# Fitting a nanobody to a basic, helical surface

How should a binder meet a surface that mixes positive charges, polar groups and aromatic rings? Charged and polar groups need partners to repay the water they lose on binding, while rings need close nonpolar packing. A largely helical site on a bacterial excinuclease ABC C subunit domain protein posed both problems.

Target sequence: MGSGPPATLCVALRAGIMVNMYFFTYVLKSKVDHKLYVGWTIDLKKRLDQHNKGLVESTKSRKPFKLVYFEGCLSKEKAIRREKQLKTGFGRAYLKRRI

Starting nanobody (VHH): QVKLQESGGGLVQPGGSLRLSCASSVPLSSIIAMGWYRQAPGKQRELVAGINNDGSTLYADSVKGRFTISRDDAKNTVFLQMNSLTTEDTAVYYCNAEIYRGGKLYEYWGQGTQVTVSS

Predicted structure:
């Protein structure tokens, strides 16, 4: 199950209450090269842990990381689109004002 | 190959206006983000204005309220309307486009157009 909501939200789902599942676009800063990495996930805590354990091939050589920004939304498609946008020069300028 | 062609630069007096155009050889719908950068003599190239594929815009603080970026998808063209120009706006202005192809982000630049603001 690709839900990454807070523990409180997960408890509400167990009680049979339908709540929204969040999709996250996130930004990490490498403590090694001080450059950004942008990704998306449904479980932010788990994904950050994977990056810092060297389990993500694209970032393995750049660990450890600090989470410096994230956005949540209710659409997987929009989280993926946002990830692509944040990797552009437009995205870097946007992030400069938020990080 | 993606080609970007700028036009509309020139010489203008302080307080004047110019409109830059950037024609793209590919549909704008295929481009994640487009923008205008500028480089003044002795300075690094800086983002002036950007527009992404959902229509969201972003401006450098130095031009906010004076410059407007827009796009015309039918003409495959992005515009920069520059009002209330000052000598600090003198630079070569470059059009930029960023496109995903095969999972990789590629960046394309125009040749640049000179904007000179002179009293």
């Amino acid at each position: 199950m690709g839900s990454g909501p807070p523990a409180t939200l997960c408890v509400a789902l167990r009680a049979g209450i339908m709540v929204n599942m969040y999709f996250f676009t996130y930004v990490l800063k490498s403590k090694v090269d001080h450059k950004l990495y942008v990704g998306w996930t449904i479980d932010l805590k788990k994904r950050l842990d994977q990056h810092n354990k060297g389990l993500v091939e694209s970032t393995k050589s750049r660990k450890p990381f600090k989470l410096v920004y994230f956005e949540g939304c209710l659409s997987k498609e929009k989280a993926i689109r946002r990830e692509k946008q944040l990797k552009t020069g437009f995205g870097r300028a946007y992030l400069k004002r938020r990080i | 190959q993606v080609k970007l062609q700028e036009s509309g630069g020139g010489l203008v007096q302080p307080g004047g206006s110019l409109r830059l155009s950037c024609a793209s050889s590919v549909p704008l719908s295929s481009i994640i983000a487009m923008g205008w950068y500028r480089q003044a003599p002795g300075k690094q190239r800086e983002l002036v204005a950007g527009i992404n594929n959902d229509g969201s815009t972003l401006y450098a603080d130095s031009v906010k309220g004076r410059f407007t970026i827009s796009r015309d998808d039918a003409k495959n063209t992005v515009f920069l309307q520059m009002n209330s120009l000052t000598t600090e706006d003198t630079a070569v202005y470059y059009c930029n486009a960023e496109i995903y192809r095969g999972g990789k982000l590629y960046e394309y630049w125009g040749q640049g157009t000179q904007v000179t603001v002179s009293s």

Numbering runs sequentially along each chain and follows no antibody scheme. All structures and binding effects described here were computed, not measured. Mutations were always in the nanobody, and each design was built on and compared with the reference, the best design up to that point.

## 1. G50S/I51D

With G50S/I51D in CDR2, the modelled interaction became much weaker. Both original residues had only grazed the target's F90, and the variant had no reliable placement. Polar groups may have been unwelcome beside that ring, or the aspartate may have disturbed the nanobody's core.

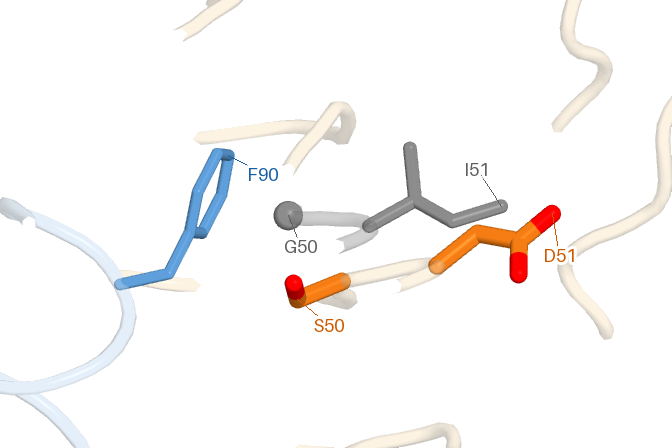
G50S/I51D near target F90, with old side chains gray, new ones orange and target residues blue. Only one of the repeated predictions is pictured each time, with dashes for its possible hydrogen bonds; only those that persist from model to model count as bonds in the text.

## 2. N53Y

N53Y, also in CDR2, greatly weakened the predicted interaction. The asparagine had hydrogen-bonded to target Q85, whereas no convincing complex emerged with tyrosine. A large ring probably could not replace a short polar side chain here.

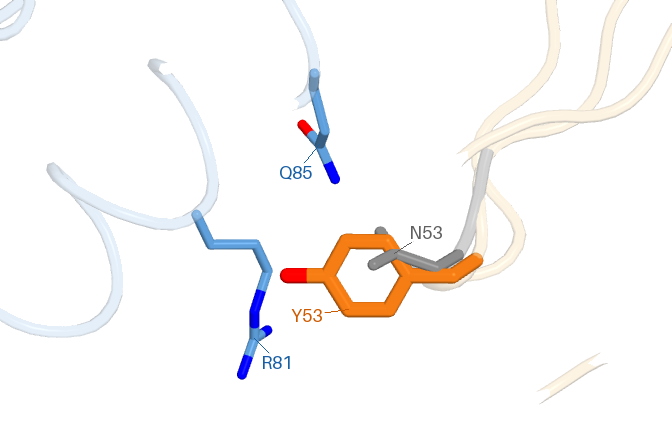
N53Y overlaid on the earlier pose, with target R81 and Q85.

## 3. N52T/Y100F

N52T in CDR2 and Y100F in CDR3 strengthened the modelled interaction, and this design became the reference. T52 still lay against target Q85 and F90, and F100 against target K84. Both replacements were less polar and perhaps cheaper to bury, but the unchanged contacts did not explain the gain.

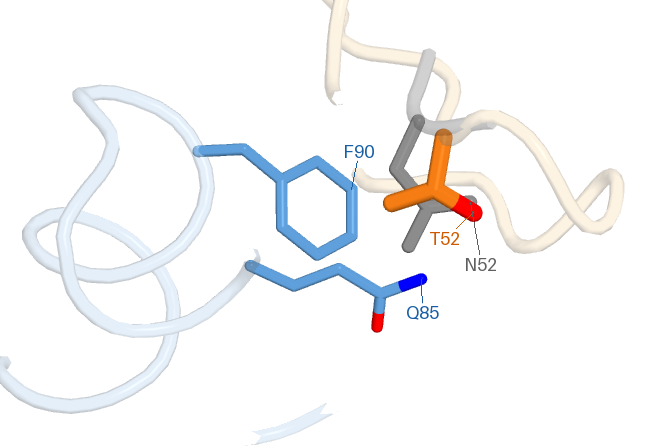
N52T with target Q85 and F90.

## 4. D54T/E98Q

After D54T in CDR2 and E98Q in CDR3, the computed interaction was far weaker, with no dependable pose. D54 had hydrogen-bonded to target Q85, while E98 had rested on target T88 and hydrogen-bonded to the G89 backbone. Removing negative charge opposite a basic surface was a plausible cause, though either mutation could have dominated.

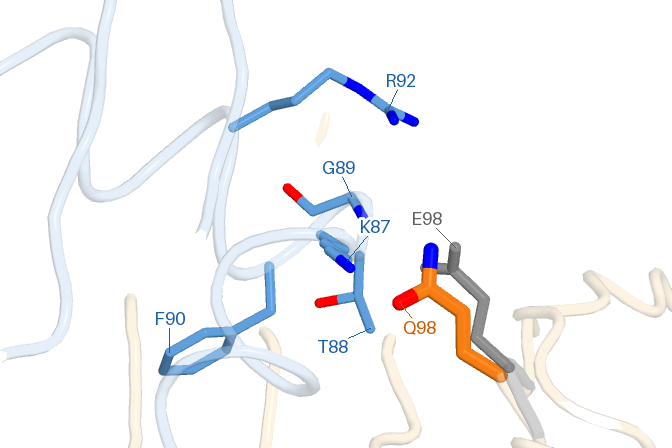
E98Q overlaid on the earlier pose, with target K87, T88, G89, F90 and R92.

## 5. I51V/E98S/F100R

I51V/E98S/F100R left the predicted interaction much weaker and the binding position uncertain. Valine trimmed a residue that only brushed target F90. Serine was probably too short to reach the target's G89 backbone as glutamate had, and arginine put a positive charge where phenylalanine had met target K84.

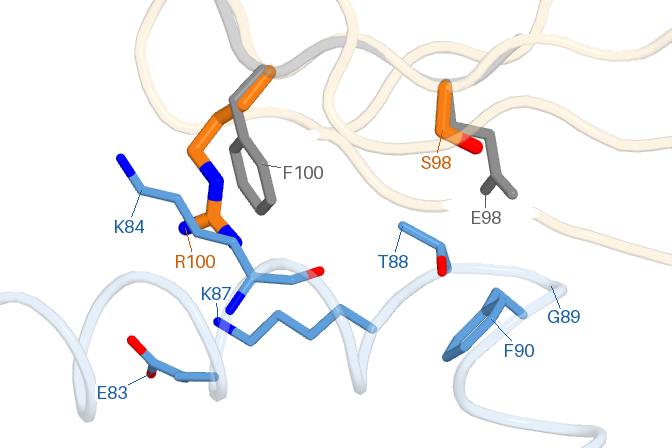
F100R and E98S overlaid on the earlier pose, with target K84, T88, G89 and neighbours.

## 6. L58P/F100L

L58P in CDR2, together with F100L, sharply weakened the modelled interaction. L58 had covered target F90 and A93, and F100 had lain against K84, but the variant could not be placed reliably. Proline may have distorted the backbone, while leucine offered no flat ring for the lysine's hydrocarbon chain.

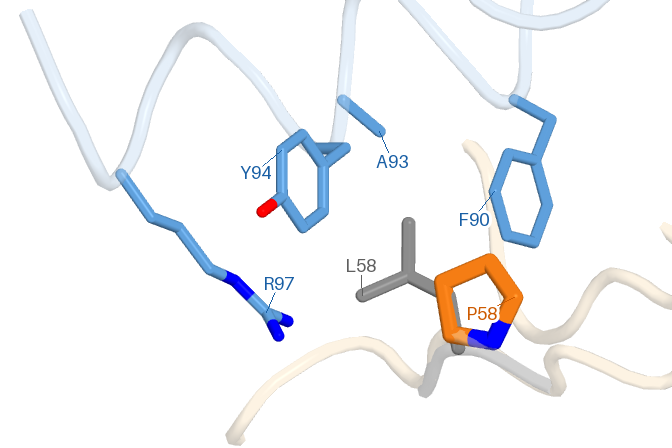
L58P overlaid on the earlier pose, with target F90, A93, Y94 and R97.

## 7. T52D/E98K/F100Y

For T52D/E98K/F100Y, the predicted interaction was far weaker and no clear pose emerged. Tyrosine merely restored the starting residue, so suspicion fell on the charges. Aspartate replaced a neutral side chain next to target F90, and lysine reversed the charge that had faced the target's G89 backbone.

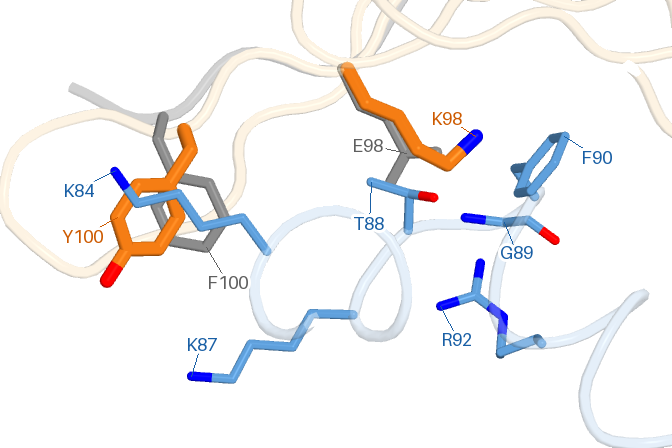
E98K and F100Y overlaid on the earlier pose, with target K84, T88, G89 and neighbours.

## 8. T52F

T52F made the modelled interaction stronger and was carried forward. The phenylalanine kept threonine's contacts with target Q85 and F90 and also reached G91. Nanobody A33, Y37 and L47 now packed against F90 too. Since glycine leaves its backbone exposed, the new ring probably filled space over G91 and helped enclose F90.

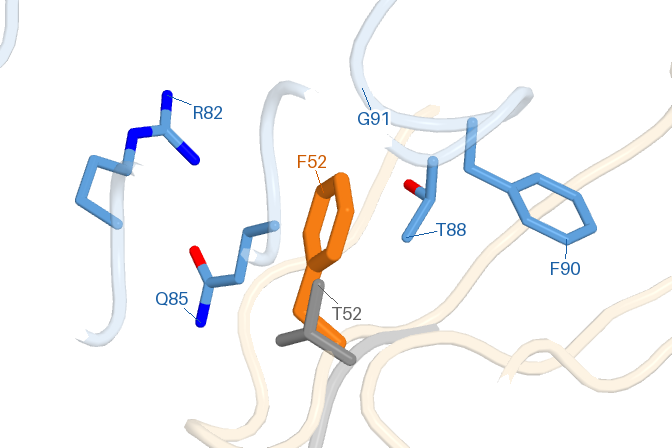
T52F with target R82, Q85, T88, F90 and G91.

## 9. F52Y/Y59D

The CDR2 pair F52Y/Y59D weakened the computed interaction considerably. Y52 hydrogen-bonded to the target's backbone at Q85 and G91 but no longer packed on F90, and nanobody N53 lost its contacts with target R81 and Q85. D59 preserved the backbone hydrogen bond to target R97. The new bonds may not have repaid the lost contacts, although the aspartate could also have contributed.

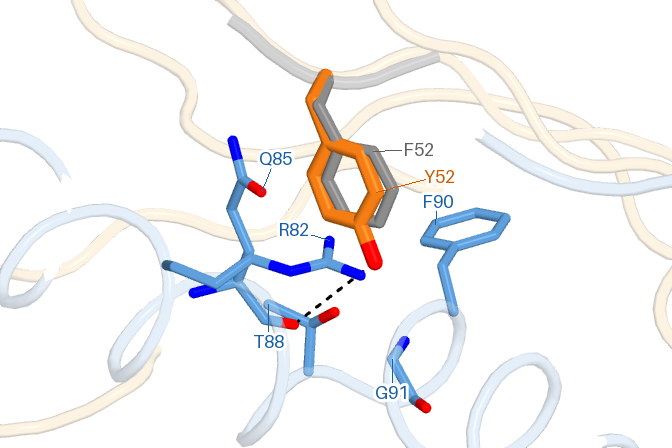
F52Y with target Q85, F90, G91 and neighbours, the old binder overlaid on the new pose.

## 10. N53W

With N53W, the predicted interaction became much weaker. Tryptophan lay against target R81 and Q85 but gave up asparagine's hydrogen bond to Q85. Together with N53Y, this suggested that position 53 needed a compact polar group more than extra surface.

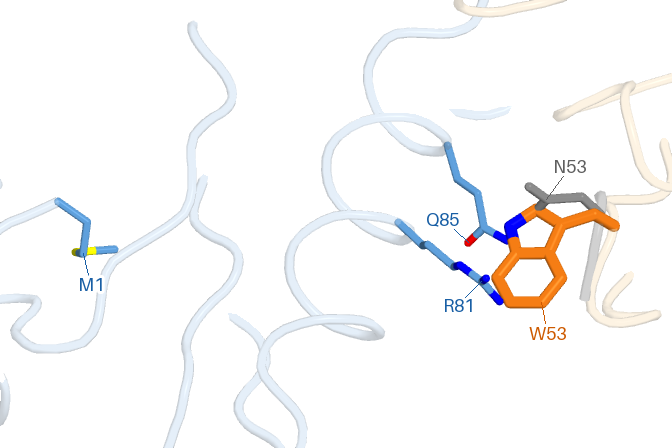
N53W with target M1, R81 and Q85.

## 11. N53D/N96R/I99L

N53D, joined by N96R/I99L in CDR3, gave a stronger modelled interaction and a new reference. D53 kept the hydrogen bond to target Q85 and the packing on R81, whose positive charge may have favored it. R96 touched target F90 as asparagine had, and position 99 still made no lasting contact. Nanobody E98 gained a hydrogen bond to the F90 backbone. No single mutation could be credited.

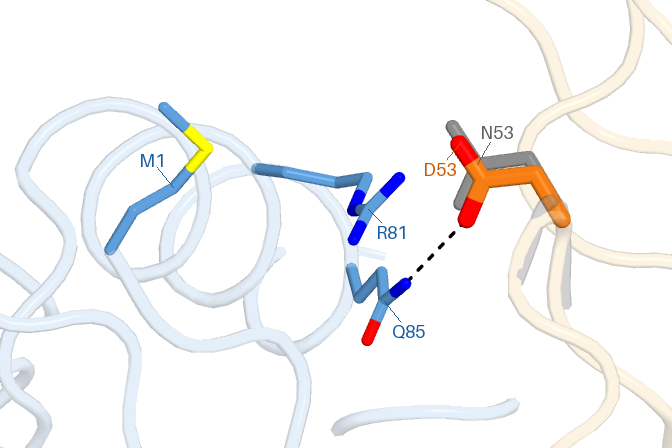
N53D with target M1, R81 and Q85.

## 12. A33G/F52Y/E98I

A33G in CDR1, combined with F52Y/E98I, greatly weakened the predicted interaction and left the pose unresolved. Glycine removed a methyl group that had touched target T88 and F90, and tyrosine added a hydroxyl near G91. Isoleucine's side chain could not reproduce glutamate's hydrogen bonds to the target's G89 and F90 backbone. Any of these might have mattered.

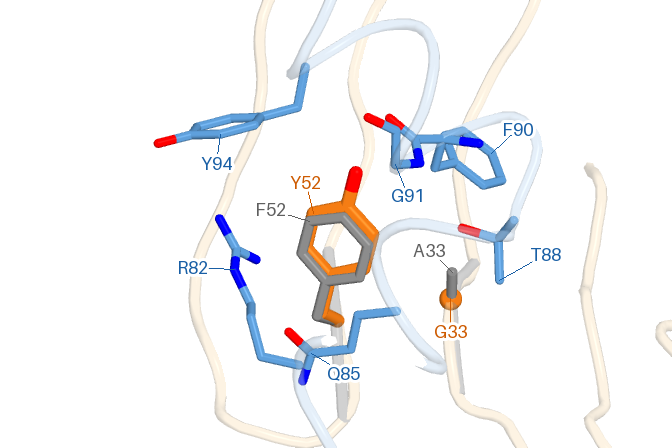
F52Y and A33G overlaid on the earlier pose, with target Q85, T88, F90, G91 and neighbours.

## 13. F52L/L58D

Under F52L/L58D, the modelled interaction grew much weaker. L52 touched target Q85 but neither F90 nor G91. D58 formed a salt bridge with target R97 in place of leucine's packing on F90, A93 and Y94. Nanobody R96 and E98 also lost their F90 contacts. The salt bridge apparently could not compensate for uncovering the aromatic patch.

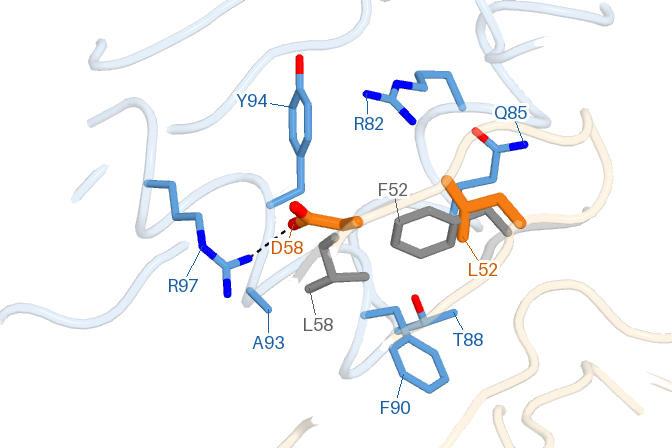
F52L and L58D with target Q85, F90, A93, Y94, R97 and neighbours.

## 14. G35L

G35L in CDR1 made the computed interaction far weaker. Leucine packed on target F90, which glycine had only skimmed, and nanobody L58 and E98 gained contacts with target R97 and G89, respectively. However, nanobody A33 lost target T88, Y37 lost F90, and D53 lost R81. Leucine probably took up room that F90 needed and shifted the interface.

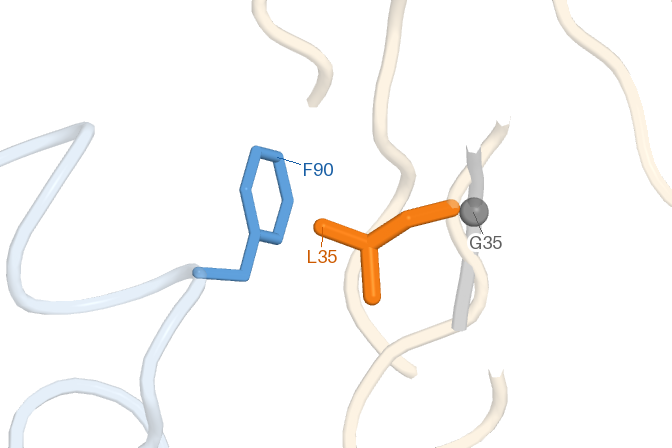
G35L with target F90.

## 15. A33R/L58I

A33R/L58I produced a much weaker predicted interaction, without a trustworthy pose. Arginine was probably too large for alanine's place against target T88 and F90. Isoleucine remained nonpolar, but its branch near the backbone may have altered the fit against target F90, A93 and Y94.

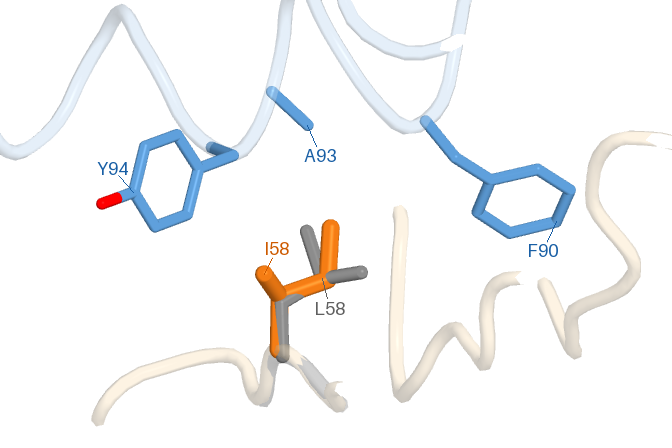
L58I overlaid on the earlier pose, with target F90, A93 and Y94.

## 16. G50A/R96W/L105S

G50A with R96W/L105S in CDR3 also weakened the modelled interaction greatly, and no settled complex emerged. Alanine and tryptophan added bulk at positions bordering target F90, while serine shortened a side chain that had packed on T88. Crowding and lost packing were both plausible causes.

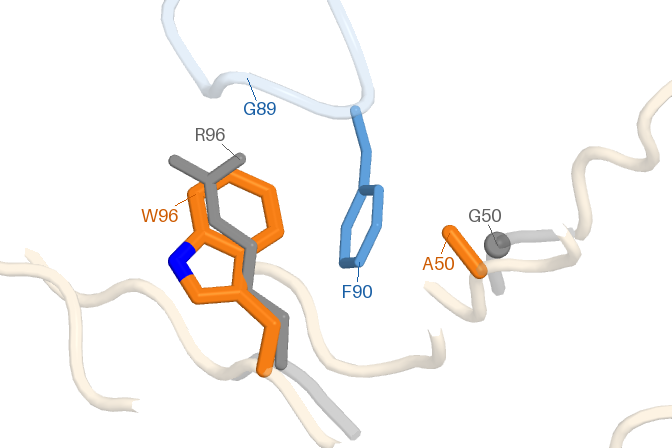
R96W and G50A with target G89 and F90.

## What this target wants from a binder

Design 11 was the best overall, carrying N52F/N53D/N96R/I99L/Y100F relative to the start. Its predicted interaction was far stronger than the starting nanobody's, and its interface was modelled with confidence.

Final sequence: QVKLQESGGGLVQPGGSLRLSCASSVPLSSIIAMGWYRQAPGKQRELVAGIFDDGSTLYADSVKGRFTISRDDAKNTVFLQMNSLTTEDTAVYYCRAELFRGGKLYEYWGQGTQVTVSS

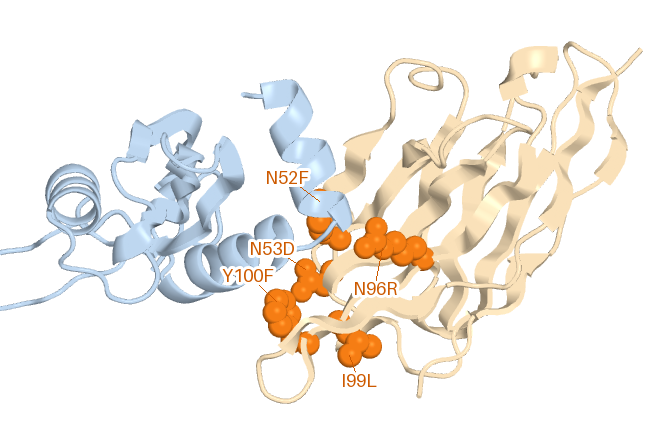
The final complex, target pale blue and binder pale orange, with side chains that differ from the start as orange spheres.

The predictions favored enclosing target F90 without crowding it. Nanobody A33, Y37, L47, F52, L58 and R96 surrounded that ring, with glycines at 35 and 50 apparently leaving it room. The clearest gain came from phenylalanine at 52, and the best design kept leucine at 58 against target A93 and Y94.

Around this core, the predictions favored short polar side chains at 53 and 54 for target Q85, and glutamate at 98 for the G89 and F90 backbone. Every design that replaced E98 had much weaker predicted binding, though each carried other mutations. Nanobody I32 and L105 covered target T88, the ring of F100 met K84, and D61 paired with R97.

The predictions argued most directly against large aromatics at 53 and bulk at 35. Combined mutations also cautioned against positive charge at 33, 98 or 100, and against trading the packing around F90 for new hydrogen bonds or salt bridges.